# Mutating an antibody against a Paenibacillus redoxin

The target was a redoxin domain-containing protein from Paenibacillus, possibly one domain of it: MKNVENGQKIGELIPDKSYITQHNTTLNLRAIRKRKVLFFISLHCVRCIDLLPEIKKVREPNTEILLFSSADQEDLQELDHFFQQKISIVSLSREQAKLDFQVYDYPFCVVADTSHCIYSKGAAYNAVDVMELIHHRGGSKFLKMFGKRI

The starting binder was an antibody Fv, with heavy and light chains each numbered sequentially: VH: QVQLQQSGPGLVKPSQTLSLTCGISGDSDPDTIYLDNWLRQSPSRGLEWLGRTIYIEVFFNDYAVSMKSRITINPDTSRNQFSLQLNSVTPEDTAVYYCARLESRRTPTKFSKSQVWGRGTLVTVSS VL: QSVLTQPPSASGTPGQRVTISCSGSSSNIGGFDVNWYQQVPGKPPKLLIYYDSSRPSGVSDRFSGSKSGTSASLAISGLQSEDEADYYCEAPDGDDLSSVFGGGTKLTVL

A model of the two together, with the target as the first chain:
Amino acid sequence: MKNVENGQKIGELIPDKSYITQHNTTLNLRAIRKRKVLFFISLHCVRCIDLLPEIKKVREPNTEILLFSSADQEDLQELDHFFQQKISIVSLSREQAKLDFQVYDYPFCVVADTSHCIYSKGAAYNAVDVMELIHHRGGSKFLKMFGKRI
Amino acid sequence: QVQLQQSGPGLVKPSQTLSLTCGISGDSDPDTIYLDNWLRQSPSRGLEWLGRTIYIEVFFNDYAVSMKSRITINPDTSRNQFSLQLNSVTPEDTAVYYCARLESRRTPTKFSKSQVWGRGTLVTVSS
Amino acid sequence: QSVLTQPPSASGTPGQRVTISCSGSSSNIGGFDVNWYQQVPGKPPKLLIYYDSSRPSGVSDRFSGSKSGTSASLAISGLQSEDEADYYCEAPDGDDLSSVFGGGTKLTVL
């Protein structure tokens, strides 16, 4: 079995698609004119559960945080309450995540710029990992693995 | 130190509801993530996860797909316990039932995990 | 029929290193973390490894976990008589199974 790269390639655009939020409103990803930080999680995954409070800690100007959860639309209310209604949450089945974003492994984080171009992606397990993905040009995952700083 | 005390009947008739309770004693940290699980174990099916309630400021439920139509797990903070209800049981539901709490504590680099288990309750489903 | 496949038994002599395999698919081990449990007869299971390779406090560093592709492995070094137990792997499954266990491996210390 071949290993498949997780997530769309760096340099690709995020999908030109609309999604239904936890409030049953339409969210068009390409209508967002901020940096976009997309999280992919499953509540069946303990490591994803651990990440939820860490996502809550992320603070970055001109940035929209979006959570794609494999949970059913009905179950998003608890997540919405946890996030104090401050982020958009989308029910996205594992199959839709594969089709739309090429995401296979959870948890996962994708970062796109204001022009919708993916410039950073990776597994994120805490808020530090997320900030490193957001500021990719200042700290490579490869350089972090060797313990170097820039 | 957290400890878990299970209670509930050991014999249930087919088509009835299996009800078990797991009491939690000892010190709990309100800023810690708690996953309160129900599992079961039988010679024919091995170890099976049934579902859990998750506490991170609020409660979430997470059920095994195969159980979702029959299972309810309820936290009860006033009694410091959580319960399992499994509807419409059959002899195939005969097993040792366990409750287990997984704690997740934030450290500077990652989460530290610890887990405690109840002693188990043999539940026999028979006429 | 366990979703995760383990050998039903394993054995070793004191001081040796033993490995226990766990085979899954891209929907479970390939996409999510693996946990390992030890169960001494007559007792409930005990968490041994989480996050593929991390140990809870109080678990000996003789136990180690690893993952490659859709397979995971538990290694026990410096085998001791008290390691005689059943060992289970566990992982989330993304194809409508929530959390799945292997069938267990009975370890005998000779």

The site centred on a target helix bearing Val46, Arg47, Ile49, Asp50 and Pro53. Around it lay a second helix with Glu78, Leu79 and Phe82, loops carrying His44 and Tyr106, and Arg94 near the light chain.

Every structure and binding effect described here is a computational prediction, not a measurement. Each variant was built on the running best and compared with it.

## 1. Light Ser26 to Pro and Gly31 to Lys

Light Ser26 touched target Met1 and hydrogen-bonded through its backbone to Arg94. Light Gly31 shared a backbone hydrogen bond with target Tyr106.

Introducing Pro and Lys was predicted to lower binding sharply. Pro26 made no lasting contact, Lys31 lay against target Asp105 without the Tyr106 bond, and light Phe32 lost target Cys45 and Tyr106. Proline restricts the backbone and lysine adds bulk, so either may have displaced this loop, CDR-L1.

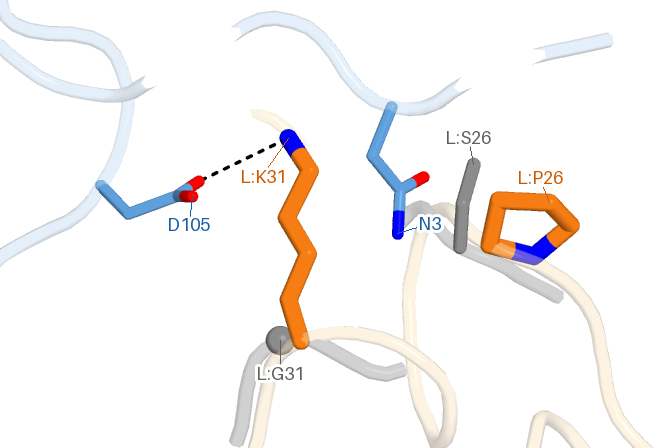
Light Gly31 to Lys and Ser26 to Pro near target Asn3 and Asp105, with old side chains in gray, new ones in orange and target residues in blue. In every panel, a dashed line is a polar contact in that particular model; the discussion ignores those that don't recur across predictions.

## 2. Heavy Ile56 to Trp, Phe111 to Lys and Lys113 to Val; light Tyr51 to Gln

Heavy Ile56 nestled against target Leu52 and Phe82. The others converged on target Asp50: heavy Phe111 by packing, heavy Lys113 by a salt bridge and light Tyr51 by a hydrogen bond.

This variant showed a large loss in predicted affinity, and the complex could not be modelled reliably. Crowding by tryptophan and disruption around Asp50 are both plausible causes.

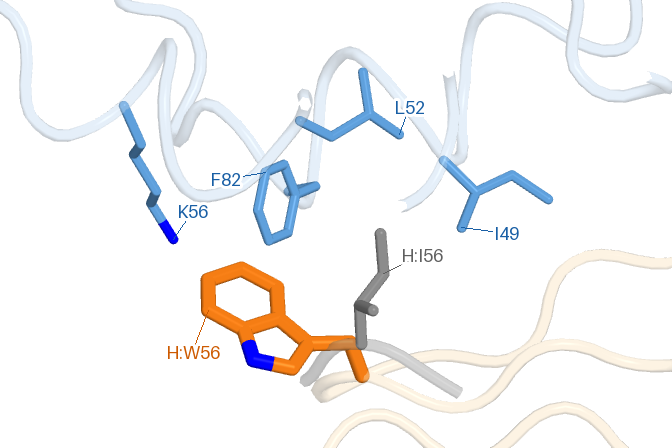
Heavy Ile56 to Trp, overlaid on the earlier pose, with target Ile49, Leu52, Lys56 and Phe82.

## 3. Heavy Leu35 to Ser and Glu57 to Gln

Heavy Leu35 covered target Val46 and Ile49, while heavy Glu57 formed a salt bridge with target Lys56 and touched Phe82.

The model suggested that these mutations left affinity far lower, and it found no dependable pose. Serine offers little hydrophobic surface and glutamine has no charge, so either could have weakened the interface.

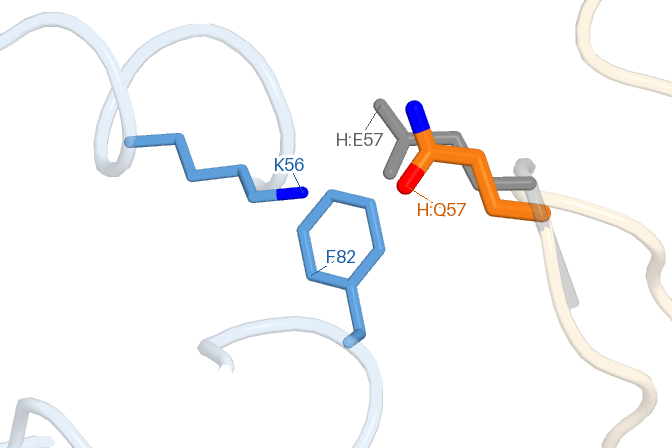
Heavy Glu57 to Gln with target Lys56 and Phe82.

## 4. Heavy Phe60 to Ser; light Ser26 to His, Ser27 to Arg and Gly30 to Glu

Heavy Phe60 rested on target Glu78 and Leu79. Light Ser26 met target Met1 and Arg94, while light Ser27 and Gly30 only grazed Arg94 and Asp105, respectively.

Predicted binding was greatly diminished, and the binder's placement was uncertain. The variant removed a hydrophobic side chain and added charges near like-charged target residues, either of which might have hurt.

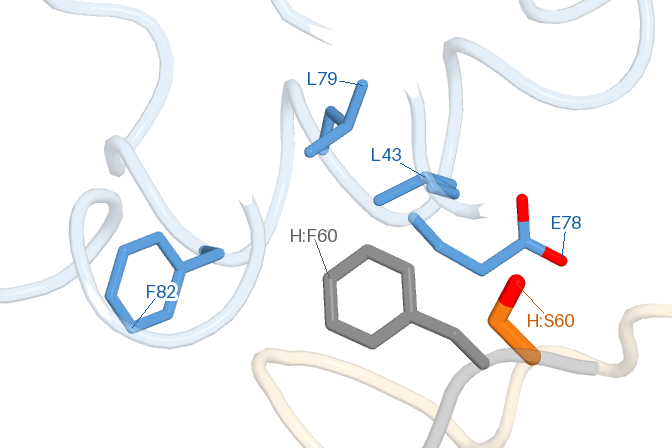
Heavy Phe60 to Ser, overlaid on the earlier pose, with target Leu43, Glu78, Leu79 and Phe82.

## 5. Heavy Leu102 to Tyr; light Ser26 to Arg, Ser27 to Ala and Gly31 to Met

Heavy Leu102 touched target Val46. Light Ser26 and Ser27 sat by target Arg94, and light Gly31 bonded to Tyr106.

With these mutations, modelled binding worsened. Met31 kept the backbone bond and added packing, but Arg26 and Ala27 held nothing steadily. Tyr102 hydrogen-bonded to target Asp50, while heavy Phe111 and Lys113 lost their hold on it. The tyrosine may have displaced existing partners.

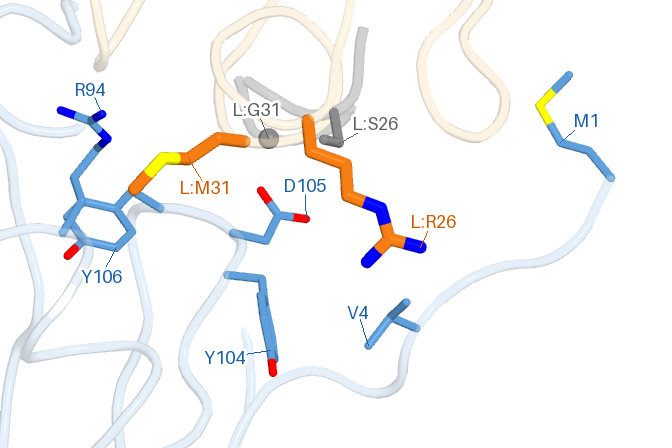
Light Gly31 to Met and Ser26 to Arg, with target residues including Met1, Arg94 and Tyr106.

## 6. Heavy Phe59 to Asn and Ser104 to His

Heavy Phe59 brushed target Glu78, and heavy Ser104 hydrogen-bonded to target Asp50.

Introducing Asn and His lowered predicted binding substantially. Asn59 stayed marginal, and His104 kept the hydrogen bond while packing against Asp50. However, heavy Phe111 lost Asp50 and light Pro92 lost target Cys45. The larger ring may have crowded its neighbours, though it was never tested alone.

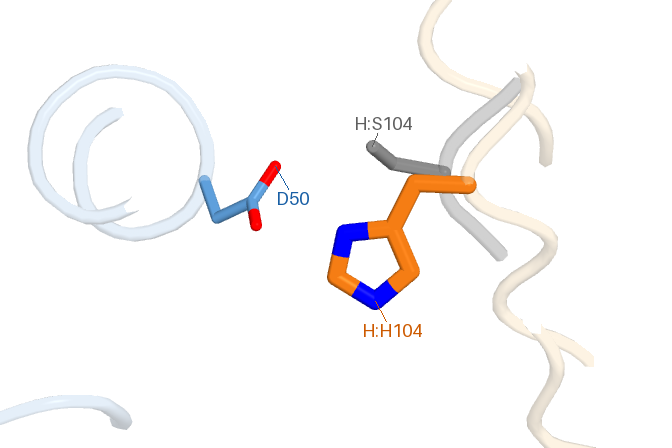
Heavy Ser104 to His beside target Asp50.

## 7. Light Asp33 to Gln and Tyr51 to Arg

Both light residues lay against target Arg47. Asp33 formed a salt bridge with it, and Tyr51 also hydrogen-bonded to target Asp50.

The variant suffered a steep drop in computed affinity, with no trustworthy pose. Removing a negative charge and adding a positive one beside Arg47 probably turned attraction into repulsion.

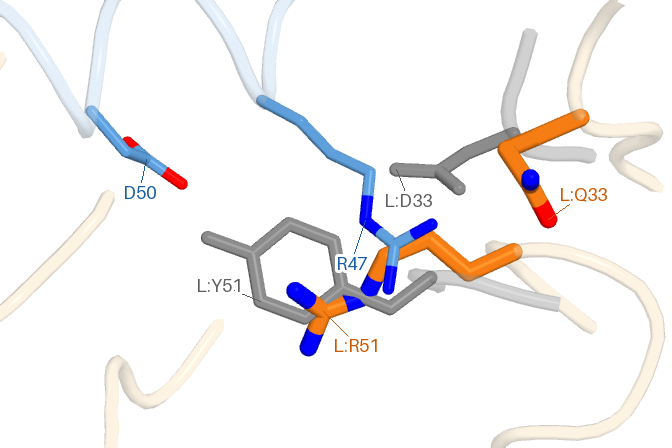
Light Tyr51 to Arg and Asp33 to Gln with target Arg47 and Asp50.

## 8. Heavy Glu57 to Ser and light Gly31 to Ile

Heavy Glu57 paired with target Lys56, and light Gly31 bonded to the backbone of target Tyr106.

The model put affinity lower than before. Ser57 lost the salt bridge and only skimmed target Phe82. Ile31 touched target Arg94 and Asp105 but gave up the Tyr106 bond, and light Ser26 let go of Met1 and Arg94. The new packing apparently did not make up for the lost polar interactions.

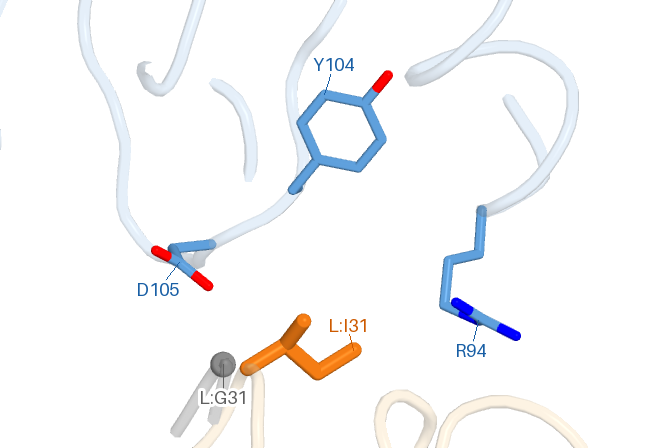
Light Gly31 to Ile with target Arg94, Tyr104 and Asp105.

## 9. Heavy Leu35 to Phe and light Gly31 to Ala

Heavy Leu35 sat on target Val46 and Ile49, while light Gly31 made its backbone bond to target Tyr106.

Predicted binding was enhanced, and this variant became the running best. Phe35 and Ala31 kept the same partners, although light Ser26 lost target Met1. Phenylalanine may have covered the hydrophobic patch more fully, and alanine may have stiffened the loop without crowding it. Their contributions could not be separated.

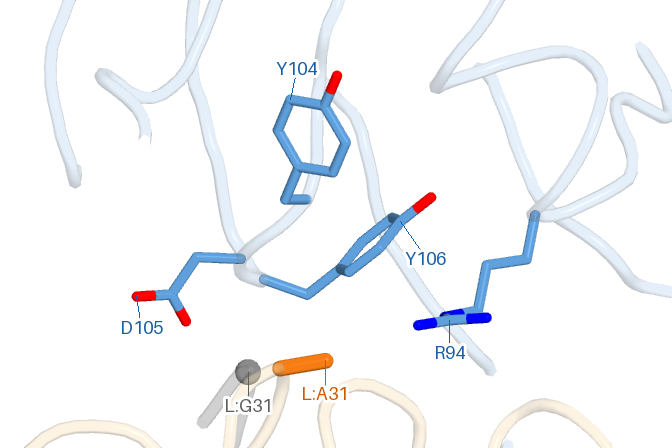
Light Gly31 to Ala with target Arg94, Tyr104, Asp105 and Tyr106.

## 10. Heavy Ile56 to Val and Lys113 to His

In the new running best, heavy Ile56 touched target Pro53 and Phe82, and heavy Lys113 formed a salt bridge with target Asp50.

Modelled binding improved, and both mutations were carried forward. Val56 also reached target Ile49, while His113 hydrogen-bonded to Asp50 and packed against Val46. Light Asp95 came near the like-charged target Glu95, but the added packing may have outweighed both that and the lost salt bridge.

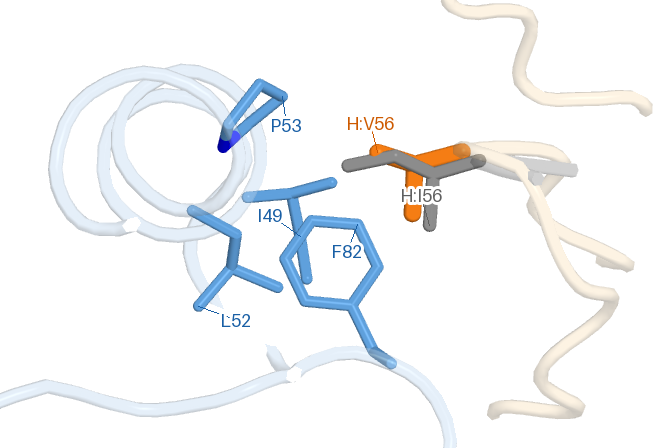
Heavy Ile56 to Val among target Ile49, Leu52, Pro53 and Phe82.

## 11. Heavy Val56 to Ile, Phe60 to Leu, Arg106 to Lys and Thr109 to Leu

Heavy Val56 touched target Ile49, Pro53 and Phe82, and heavy Phe60 touched Leu43, Glu78 and Leu79. Heavy Arg106 paired with target Glu54 but sat near the positive Lys57. Heavy Thr109 made a backbone hydrogen bond to target Asn126.

Introducing this set raised predicted binding, making it the running best. The restored Ile56 traded Ile49 for Leu52, and Leu60 settled on Asp75 and Leu79. Lys106 still touched Glu54 without a salt bridge, while Leu109 had no stable partner.

Heavy Val58 gained target Glu78, heavy Asn61 gained a backbone hydrogen bond to Asp75, and the like-charge encounters with Lys57 and Glu95 disappeared. A better fit along the second helix and less repulsion may both have helped.

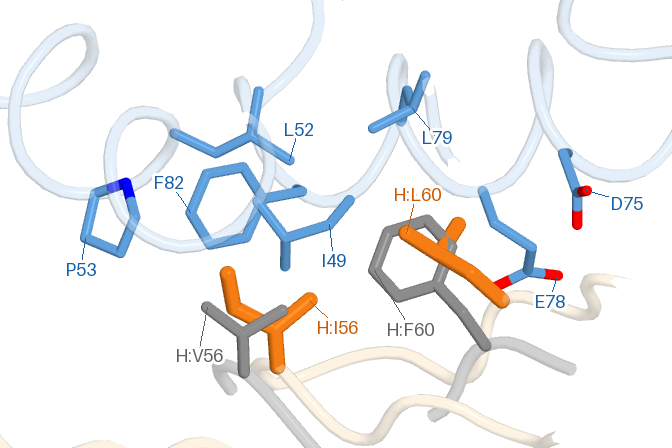
Heavy Phe60 to Leu and Val56 to Ile, with target residues including Leu52, Asp75, Leu79 and Phe82.

## 12. Heavy Ile33 to Val, Ile56 to Leu and Glu57 to Gln; light Phe32 to Lys

Heavy Ile33 covered target Ile49 and Pro53, heavy Ile56 met Leu52, Pro53 and Phe82, and heavy Glu57 paired with Lys56. Light Phe32 lay across target Ser42, Cys45 and Tyr106.

The variant showed a large loss in computed affinity. Leu56 kept its partners, but Val33 hardly reached the target and Gln57 reduced the salt bridge to a hydrogen bond. Lys32 found no lasting contact, and the light chain's backbone bonds to Arg94 and Tyr106 vanished. Losing the aromatic ring plausibly loosened CDR-L1, though the heavy mutations may share the blame.

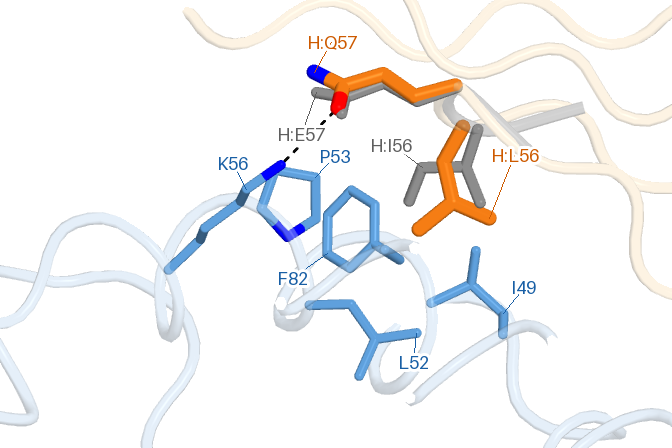
Heavy Ile56 to Leu and Glu57 to Gln, with target residues including Leu52, Lys56 and Phe82.

## 13. Heavy Phe59 to Asp and Leu102 to Phe

Heavy Phe59 and Leu102 were by now both peripheral, just brushing target Glu78 and Val46, respectively.

The model suggested that this pair left affinity lower. Asp59 stayed near Glu78, and Phe102 made no consistent contact. The contacts explain little here, although repulsion between the acids is possible.

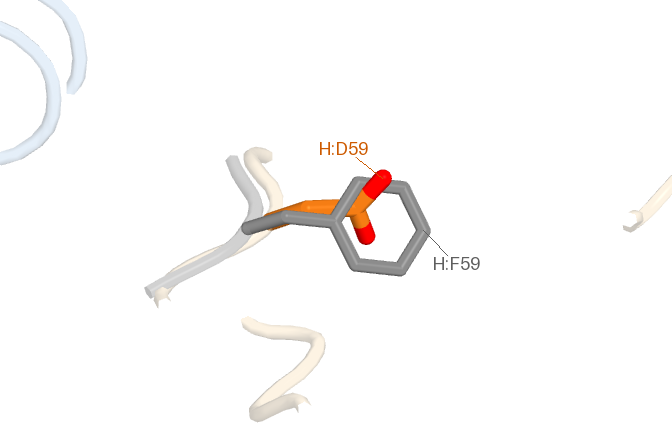
Heavy Phe59 to Asp, with no target residue close enough to be drawn.

## 14. Heavy Ile54 to Leu and light Ser27 to Lys

Heavy Ile54 leaned on target Ile49, and light Ser27 grazed target Arg94.

Predicted binding was diminished. The new residues kept those partners, but heavy Ile56 lost target Pro53, and heavy Leu60 slid from Asp75 and Leu79 to Glu78. Leucine's different branching may have shifted CDR-H2, and Lys27 may have repelled Arg94.

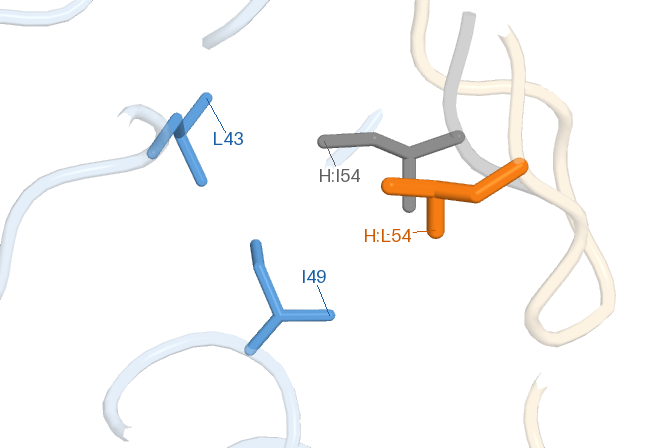
Heavy Ile54 to Leu with target Leu43 and Ile49.

## What this target wants from a binder

The best design overall was variant 11: VH: QVQLQQSGPGLVKPSQTLSLTCGISGDSDPDTIYFDNWLRQSPSRGLEWLGRTIYIEVFLNDYAVSMKSRITINPDTSRNQFSLQLNSVTPEDTAVYYCARLESRKTPLKFSHSQVWGRGTLVTVSS VL: QSVLTQPPSASGTPGQRVTISCSGSSSNIGAFDVNWYQQVPGKPPKLLIYYDSSRPSGVSDRFSGSKSGTSASLAISGLQSEDEADYYCEAPDGDDLSSVFGGGTKLTVL

It carried heavy Phe35, Leu60, Lys106, Leu109 and His113, plus light Ala31. It was predicted to bind far better than the start, with a confidently modelled interface.

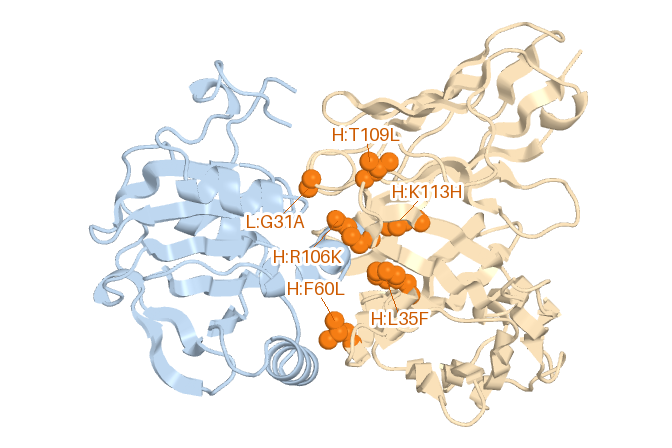
The final complex, with the target pale blue, the binder pale orange and side chains that differ from the start as orange spheres.

Mutations always came in groups, so single-position lessons remain inferences. The predictions favored hydrophobic cover for the target's helices: heavy Ile33, Phe35 and Ile54 around Ile49, Ile or Val at heavy 56 against Phe82, and Leu at heavy 60 against Leu79.

They also favored acids at heavy 57 and light 33, facing target Lys56 and Arg47. Target Asp50 was well served by hydrogen bonds from heavy Ser104, heavy His113 and light Tyr51, with heavy Phe111 alongside. In CDR-L1, the preferred arrangement kept Ser26, a small residue at 31 and the aromatic Phe32, with backbone bonds to target Arg94 and Tyr106.

The changes to avoid, by these predictions, were small polar replacements for hydrophobic anchors, neutralizing either acid, extra bulk at light 31 or heavy 102 and 104, and new charges beside like charges on the target.